# Mutating a nanobody against a Bacillota nucleotidyltransferase domain

The target was a nucleotidyltransferase domain from Bacillota: MPDRIHNIIYQFSQQLKDIMESKLTKVIVYGSYARGDYNSSSDVDVMILVKMSDNEIKKIENQVYDLAFDIEMDTGVDISPIIKNEEQYEYWLDTLPFYKNIHEEGVIVNG

The starting nanobody, numbered sequentially along its chain, was: EVQLVESGGGVVQPGGSLRLSCAASGFTGKFIGDYWYRQAAGIERELIASINTRNRTYYADSVKGRFTISRDNSENTMYLQMNSLRAEDTGLYYCVKRPLFLGPPPPGGPGKHWGQGTLVTVSS

This is the structural model for those sequences.
């Protein structure tokens, strides 16, 4: 993952902390930027793990998308965020290939 | 599969107006970003307008004050109203949308989806 992309996603994670505080647990880059097979048109795929129910996520998800949008407008970097409850993510890790791949290949940015 | 269909392109004289539309099919969920790009011959494509989930808008300086992006969330349809058209607005106009996937995203991923483009020609 290029240093520029890492720094941008780190900045994103700090702004997410301002919204979510202790409920934000992990910000994980996955997909082509995590594997290293990205190109100039690739999105930066980001999994956001939170200590929030689906209803709580719905209340704040637009703020997350607006942050990603503002970063895209400022930097030209497309961020594709997904927000998931951490316990649900961990429960399905060994069953759902999508979550398993994120766990195996993902790069934690805010650890 | 998400499919985007643009309409409303055509030939117009300088100073004229056009209204572009973009309809999505193959997806009944929510879109979290809507974009118009254009590409003139010999130039890289340019983001000209976008709108987020709370109706915050972005416009490129070249179109600001003349173009208006809007959307109808109940119909998953986005619009671009183009007024005071100029010869330099000639180009292929692309509808681009970012879908929201509540579960794991399908093949093709969570990224932007592009339409085929609609041609706008501004000439006397």
């Amino acid at each position: 993952m290029p240093d520029r992309i890492h720094n941008i996603i780190y900045q994103f994670s700090q702004q997410l902390k301002d919204i979510m505080e202790s409920k934000l647990t992990k910000v994980i880059v996955y997909g082509s930027y995590a594997r290293g097979d990205y190109n100039s048109s690739s999105d930066v795929d980001v999994m956001i793990l939170v200590k929030m129910s689906d209803n709580e996520i719905k209340k704040i998800e637009n703020q997350v998308y607006d942050l990603a949008f503002d970063i895209e407008m400022d930097t030209g970097v497309d961020i594709s965020p997904i927000i998931k409850n951490e316990e649900q993510y961990e429960y399905w890790l060994d069953t759902l290939p999508f979550y398993k791949n994120i766990h195996e290949e993902g790069v934690i940015v805010n650890g | 599969e998400v499919q985007l269909v643009e309409s409303g392109g055509g030939v117009v004289q300088p100073g004229g107006s056009l209204r572009l539309s973009c309809a999505a099919s193959g997806f009944t969920g929510k879109f979290i970003g809507d974009y118009w790009y254009r590409q003139a011959a010999g130039i890289e494509r340019e983001l000209i307008a976008s709108i987020n989930t709370r109706n915050r808008t972005y416009y490129a300086d070249s179109v600001k004050g003349r173009f208006t992006i809007s959307r109808d969330n109940s119909e998953n349809t986005m619009y671009l109203q183009m007024n005071s058209l100029r010869a330099e607005d000639t180009g292929l106009y692309y509808c681009v949308k970012r879908p929201l996937f509540l579960g794991p995203p399908p093949p093709g991923g969570p990224g932007k989806h592009w339409g085929q483009g609609t041609l706008v020609t501004v000439s006397s």

All structures and binding outcomes here are computed predictions, and none was measured in an assay.

## 1. Y35V

Y35V in the binder was expected to lower affinity sharply. Tyr35 in CDR1 had rested against the target's Glu72 and hydrogen-bonded to it, and with valine no reliable complex emerged. Valine is shorter and has no hydroxyl, so it probably could replace neither contact.

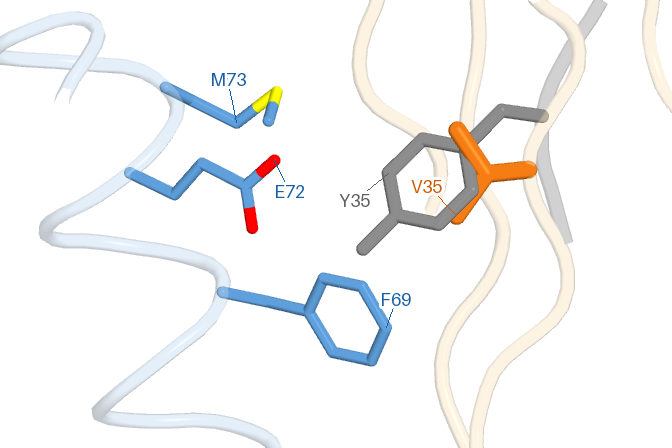
Y35V by target Phe69, Glu72 and Met73, with the old side chain gray, the new one orange and target residues blue. Dashes in these pictures mark polar contacts in a single prediction; the description keeps to bonds found in a majority of the models.

## 2. F101V/P105R

From what the model said, F101V/P105R likely enhanced binding. In CDR3, Pro105 had lain against target Ile82 and Phe98, whereas Arg105 formed salt bridges with target Asp43 and Asp45 and a hydrogen bond to Ser80. Val101 grazed target Pro81 and Ile82, where Phe101 had made no lasting contact.

A positive charge between two carboxylates is the tempting explanation, but neither mutation was tried alone. Both were carried forward.

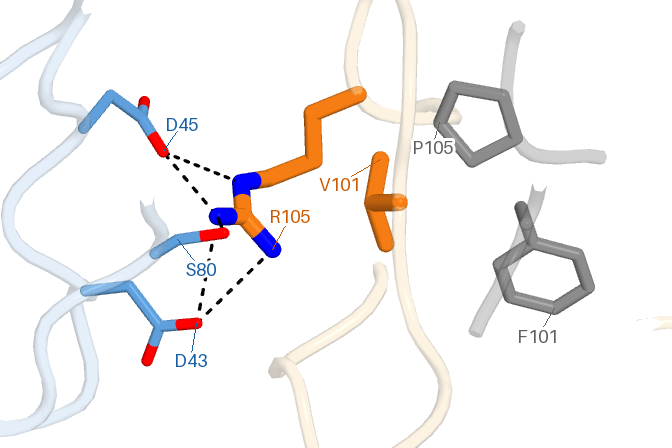
F101V/P105R near target Asp43, Asp45 and Ser80, with the old binder overlaid on the new pose.

## 3. Y35G/R105Y

With Y35G/R105Y, the target was predicted to be held far more weakly than by the best design so far. The mutant could not be placed with confidence. Glycine removed the ring that met target Phe69, Glu72 and Met73, and tyrosine removed the charge facing Asp43 and Asp45. Either loss might have been enough.

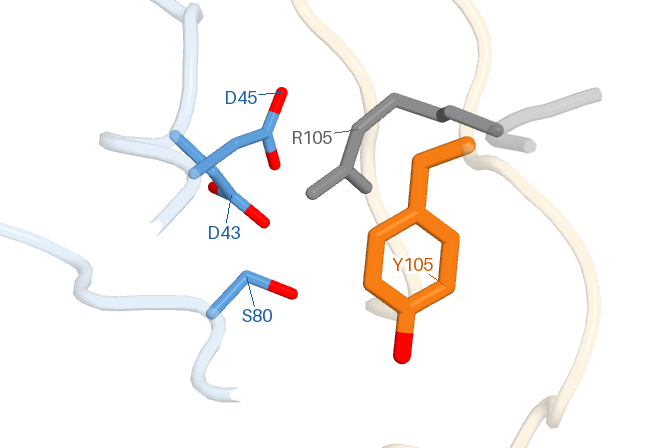
R105Y overlaid on the earlier pose, near target Asp43, Asp45 and Ser80.

## 4. N52Q/R54G/R98I/K112V

The computed binding verdict on N52Q/R54G/R98I/K112V was much worse, with no dependable pose. In CDR2, Asn52 had contacted target Asp66 and Phe69, and Arg54 had touched Gln63. In CDR3, Arg98 and Lys112 had both paired with target Glu72 and Asp78, and Arg98 also with Asp43. Putting hydrophobic residues against those acids was plausibly costly, though the four effects could not be separated.

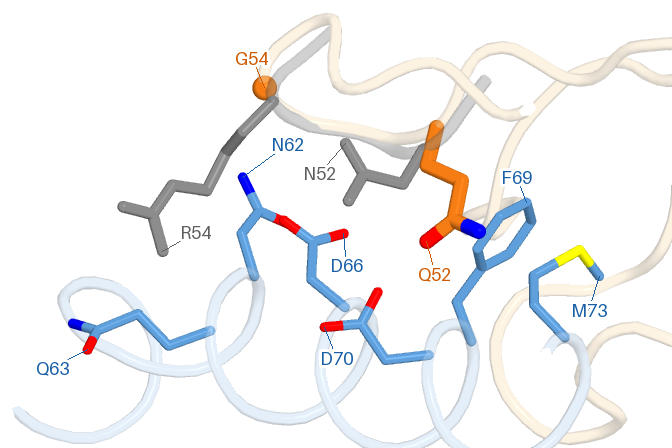
N52Q/R54G overlaid on the earlier pose, near target Gln63, Asp66 and Phe69.

## 5. G33F

G33F was expected to raise affinity for the target. Gly33 in CDR1 had only brushed target Phe69, while phenylalanine packed against both Tyr65 and Phe69. Covering these aromatic residues on the target's helix apparently outweighed losing binder Lys30's bonds to Glu61 and Asn62. The best design so far became G33F/F101V/P105R.

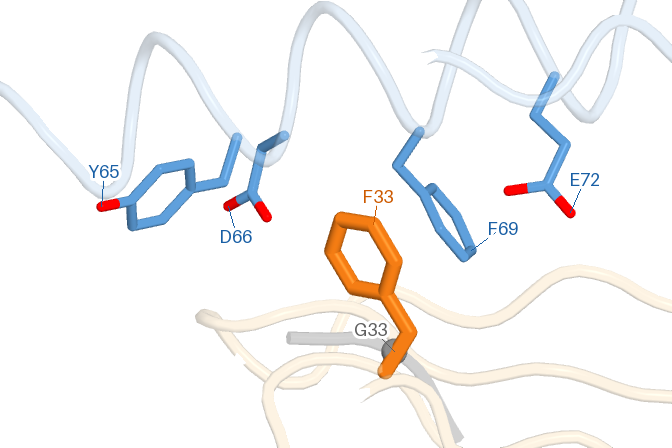
G33F beside target Tyr65, Asp66, Phe69 and Glu72.

## 6. K112R

According to the model, K112R likely diminished binding. Arginine kept the salt bridges that lysine had made with target Glu72 and Asp78. Elsewhere, binder Ile32 left target Tyr65, while binder Arg54 and Arg98 gained polar bonds, so the contacts did not clearly explain the decline.

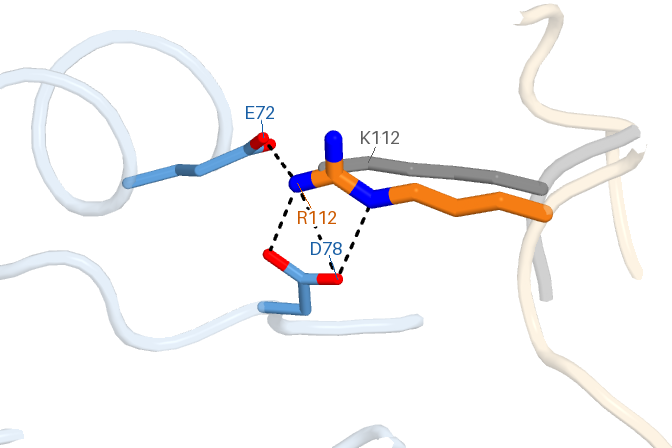
K112R facing target Glu72 and Asp78.

## 7. S50M/R54S/L102M/G103H

Had S50M/R54S/L102M/G103H been adopted, the predicted hold on the target would have been far weaker. Binder Met50 kept serine's contact with target Phe69 and added Met73, while Ser54 traded a salt bridge to target Asp66 for a hydrogen bond. In CDR3, Met102 gained a backbone hydrogen bond to target Lys84, and His103, like glycine, only skimmed the surface.

Binder Phe33 also shifted from target Tyr65 to Ala68. That may have mattered, but no single mutation could be blamed.

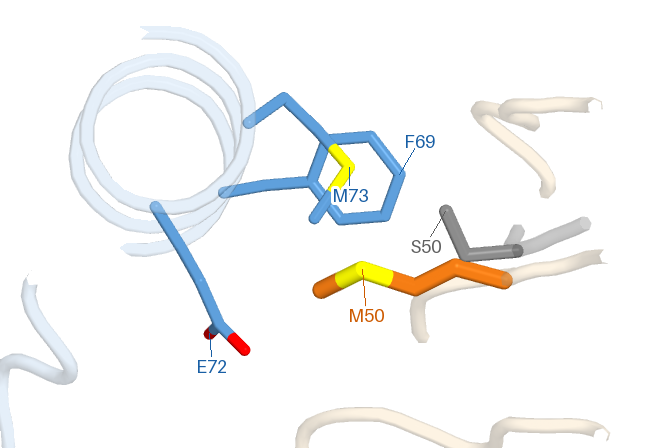
S50M near target Phe69, Glu72 and Met73.

## 8. L102G

For L102G, the verdict was a large drop in predicted binding. Leu102 had only lightly touched target Tyr65, Ile82 and Lys84, and glycine still grazed Ile82. Such faint contacts did not account for the drop. Perhaps glycine left CDR3 too flexible to hold its shape.

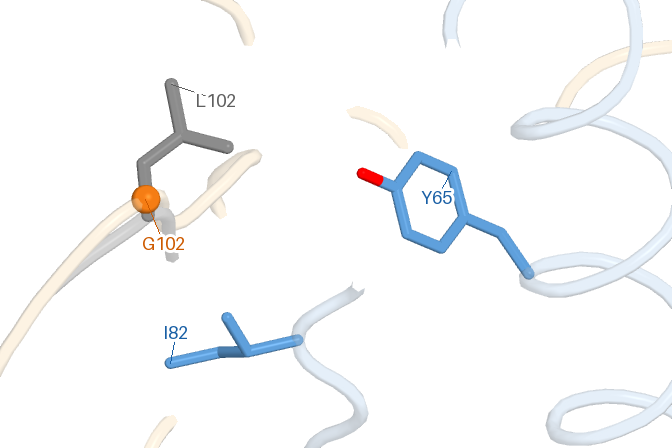
L102G near target Tyr65 and Ile82.

## 9. L102G/G111L

L102G/G111L was expected to lower affinity. Binder Gly102 again made only glancing contacts, but Leu111 in CDR3 settled against target Asp43 and Asp78, where glycine had scarcely reached Asp43. Binder Arg98 switched from those acids to Glu72. The penalty was smaller than for L102G alone, suggesting that Leu111's added surface helped.

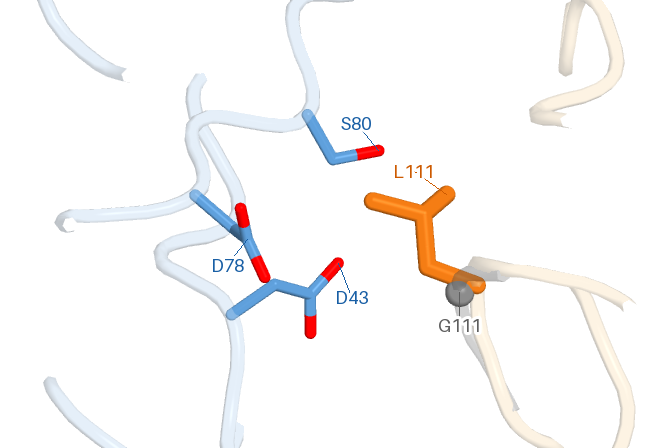
G111L beside target Asp43, Asp78 and Ser80.

## 10. F33R/N52L/V101F/R105P

The model indicated that F33R/N52L/V101F/R105P likely diminished binding greatly, and it found no convincing pose. This mutant reverted binder positions 101 and 105, giving up the charge that paired with target Asp43 and Asp45. It also replaced the ring on target Tyr65 and Phe69 with arginine and made the residue facing Asp66 nonpolar. Several of these changes could have contributed.

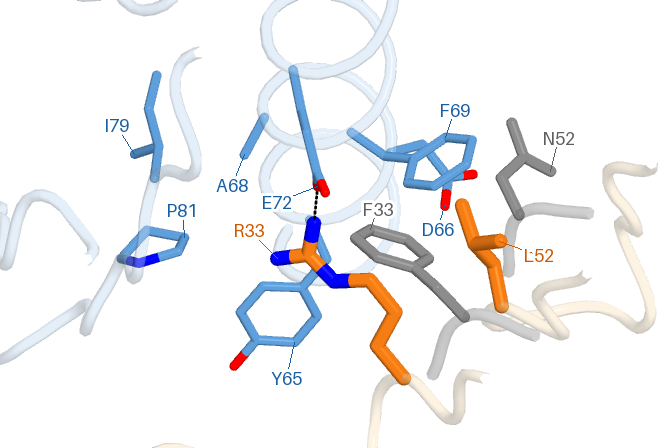
F33R/N52L with target Tyr65, Asp66 and Phe69.

## 11. N52S/K112R

With N52S/K112R, the target was predicted to be held about equally tightly. Binder Ser52 stayed against target Phe69 and hydrogen-bonded to Asp66, which asparagine had simply leaned on. Arg112 retained the bridges to target Glu72 and Asp78. Since K112R alone had hurt, the small hydroxyl side chain probably compensated. Neither mutation was kept at this point.

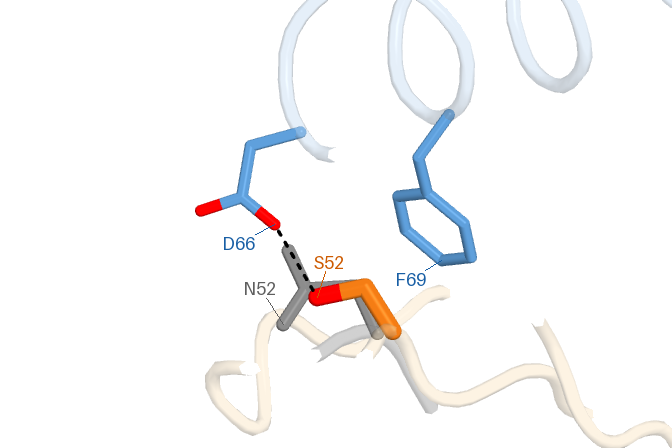
N52S beside target Asp66 and Phe69.

## 12. L102G/G103V

The modelled verdict on L102G/G103V was far weaker binding. Binder Gly102 had no stable contact, and Val103 brushed target Ile82, whereas glycine had also brushed Phe98. The result resembled L102G alone, so extra bulk next door evidently did not stand in for leucine.

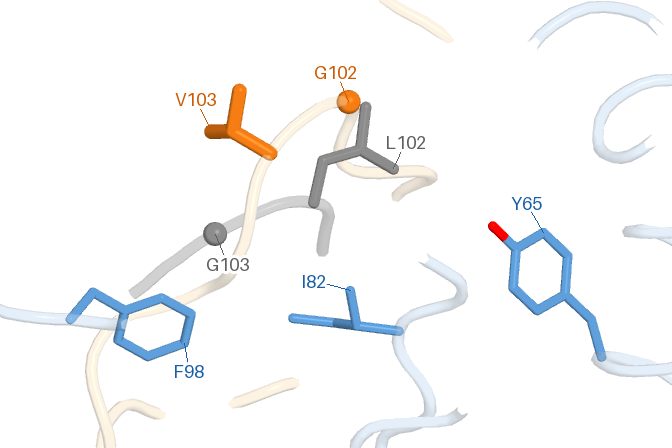
L102G/G103V near target Tyr65, Ile82 and Phe98.

## 13. T53P/L102G

T53P/L102G was expected to lower affinity substantially. Thr53 in CDR2 had nestled against target Asn62, Tyr65 and Asp66 and hydrogen-bonded to Asp66. Proline, which has neither a hydroxyl nor a backbone NH, kept none of this, and binder Gly102 only grazed Ile82. Because L102G was so damaging alone, proline's share remained unclear.

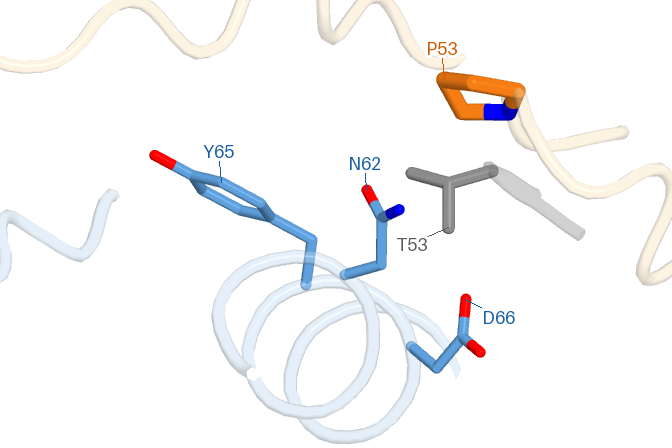
T53P by target Asn62, Tyr65 and Asp66.

## 14. I32L/N52R/Y58R/G111A

From what the model said, I32L/N52R/Y58R/G111A likely weakened binding severely. Binder Leu32 preserved the contact with target Tyr65, Arg52 added a salt bridge to target Asp70, and Ala111 met target Asp43 and Asp78. However, Arg58 largely gave up tyrosine's packing against target Met73. That loss, or crowding of positive charges in CDR2 beside Arg54 and Arg56, may have outweighed the gains.

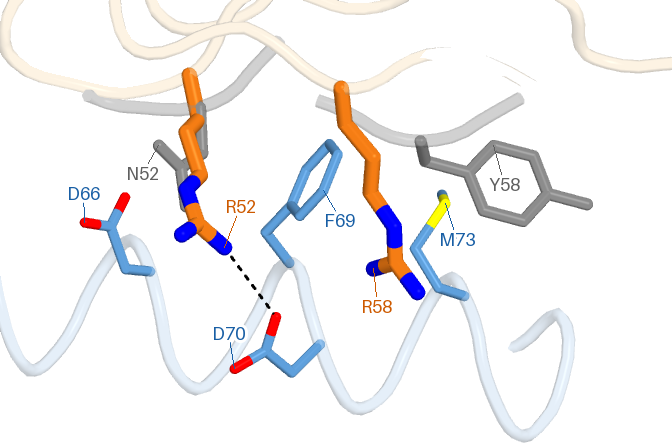
N52R/Y58R near target Asp66, Phe69, Asp70 and Met73.

## 15. R54G

Had R54G been adopted, the predicted grip on the target would have stayed about the same. Binder Arg54 had contacted target Gln63 and formed a salt bridge with Asp66, while glycine hardly reached Asp66. The bridge seemed dispensable, perhaps because ordering and desolvating arginine cost as much as the pairing returned.

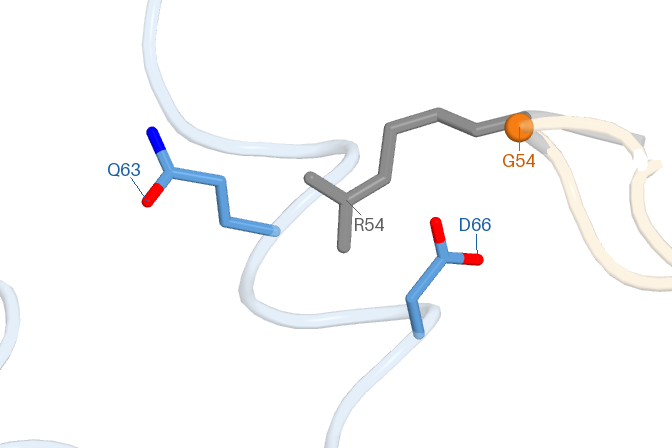
R54G next to target Gln63 and Asp66.

## 16. N52S/R54G/L100P/G111L

The computed verdict on N52S/R54G/L100P/G111L was improved binding. Binder Ser52 and the Gly54 backbone hydrogen-bonded to target Asp66, replacing the bonds from Thr53 and Arg54, and binder Arg56 settled onto Asp66 and Phe69. In CDR3, Pro100 kept leucine's contact with target Tyr65, possibly stiffening the loop, and Leu111 added packing against target Asp43 and Asp78.

Earlier mutants hinted that Ser52 and Leu111 were useful, but this gain belonged to the combination. All four mutations were kept.

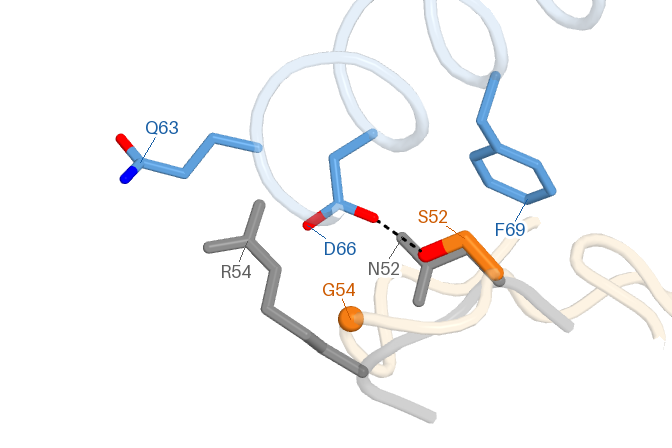
N52S/R54G near target Gln63, Asp66 and Phe69.

## What this target wants from a binder

The best design overall carried G33F/N52S/R54G/L100P/F101V/P105R/G111L. It was predicted to bind far better than the starting nanobody, with a confidently modelled interface.

Its sequence was: EVQLVESGGGVVQPGGSLRLSCAASGFTGKFIFDYWYRQAAGIERELIASISTGNRTYYADSVKGRFTISRDNSENTMYLQMNSLRAEDTGLYYCVKRPPVLGPRPPGGPLKHWGQGTLVTVSS

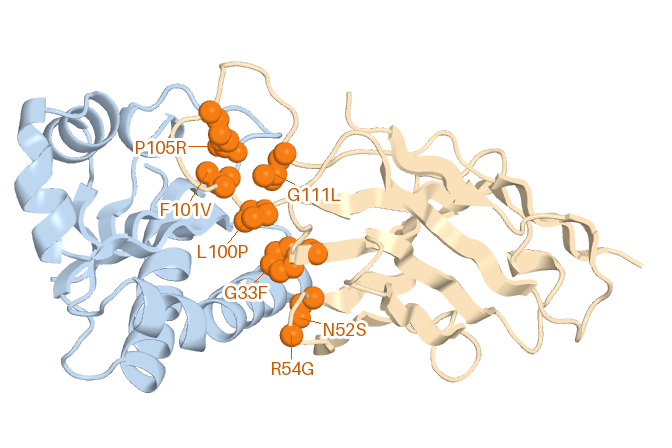
The final complex, with the target pale blue, the binder pale orange and the mutated side chains as orange spheres.

Along the target's helix, the predictions favored aromatic binder residues: Phe33 on Tyr65 and Phe69, and Tyr35 bonded to Glu72. Binder Leu47 and Tyr58 covered target Met73. Facing target Asp66, small hydrogen-bonding residues at 52 and 54 were enough.

At the target's acidic patch, they favored positive charges in CDR3, with Arg105 facing Asp43 and Asp45, Arg98 facing Glu72, and Lys112 facing Glu72 and Asp78. A leucine at 111 appeared to add useful packing.

They disfavored shrinking binder Tyr35, replacing Lys112 with arginine, and combinations that stripped those CDR3 charges. Every mutant with glycine at 102 also fared worse, so the predictions favored keeping Leu102 despite its sparse contacts.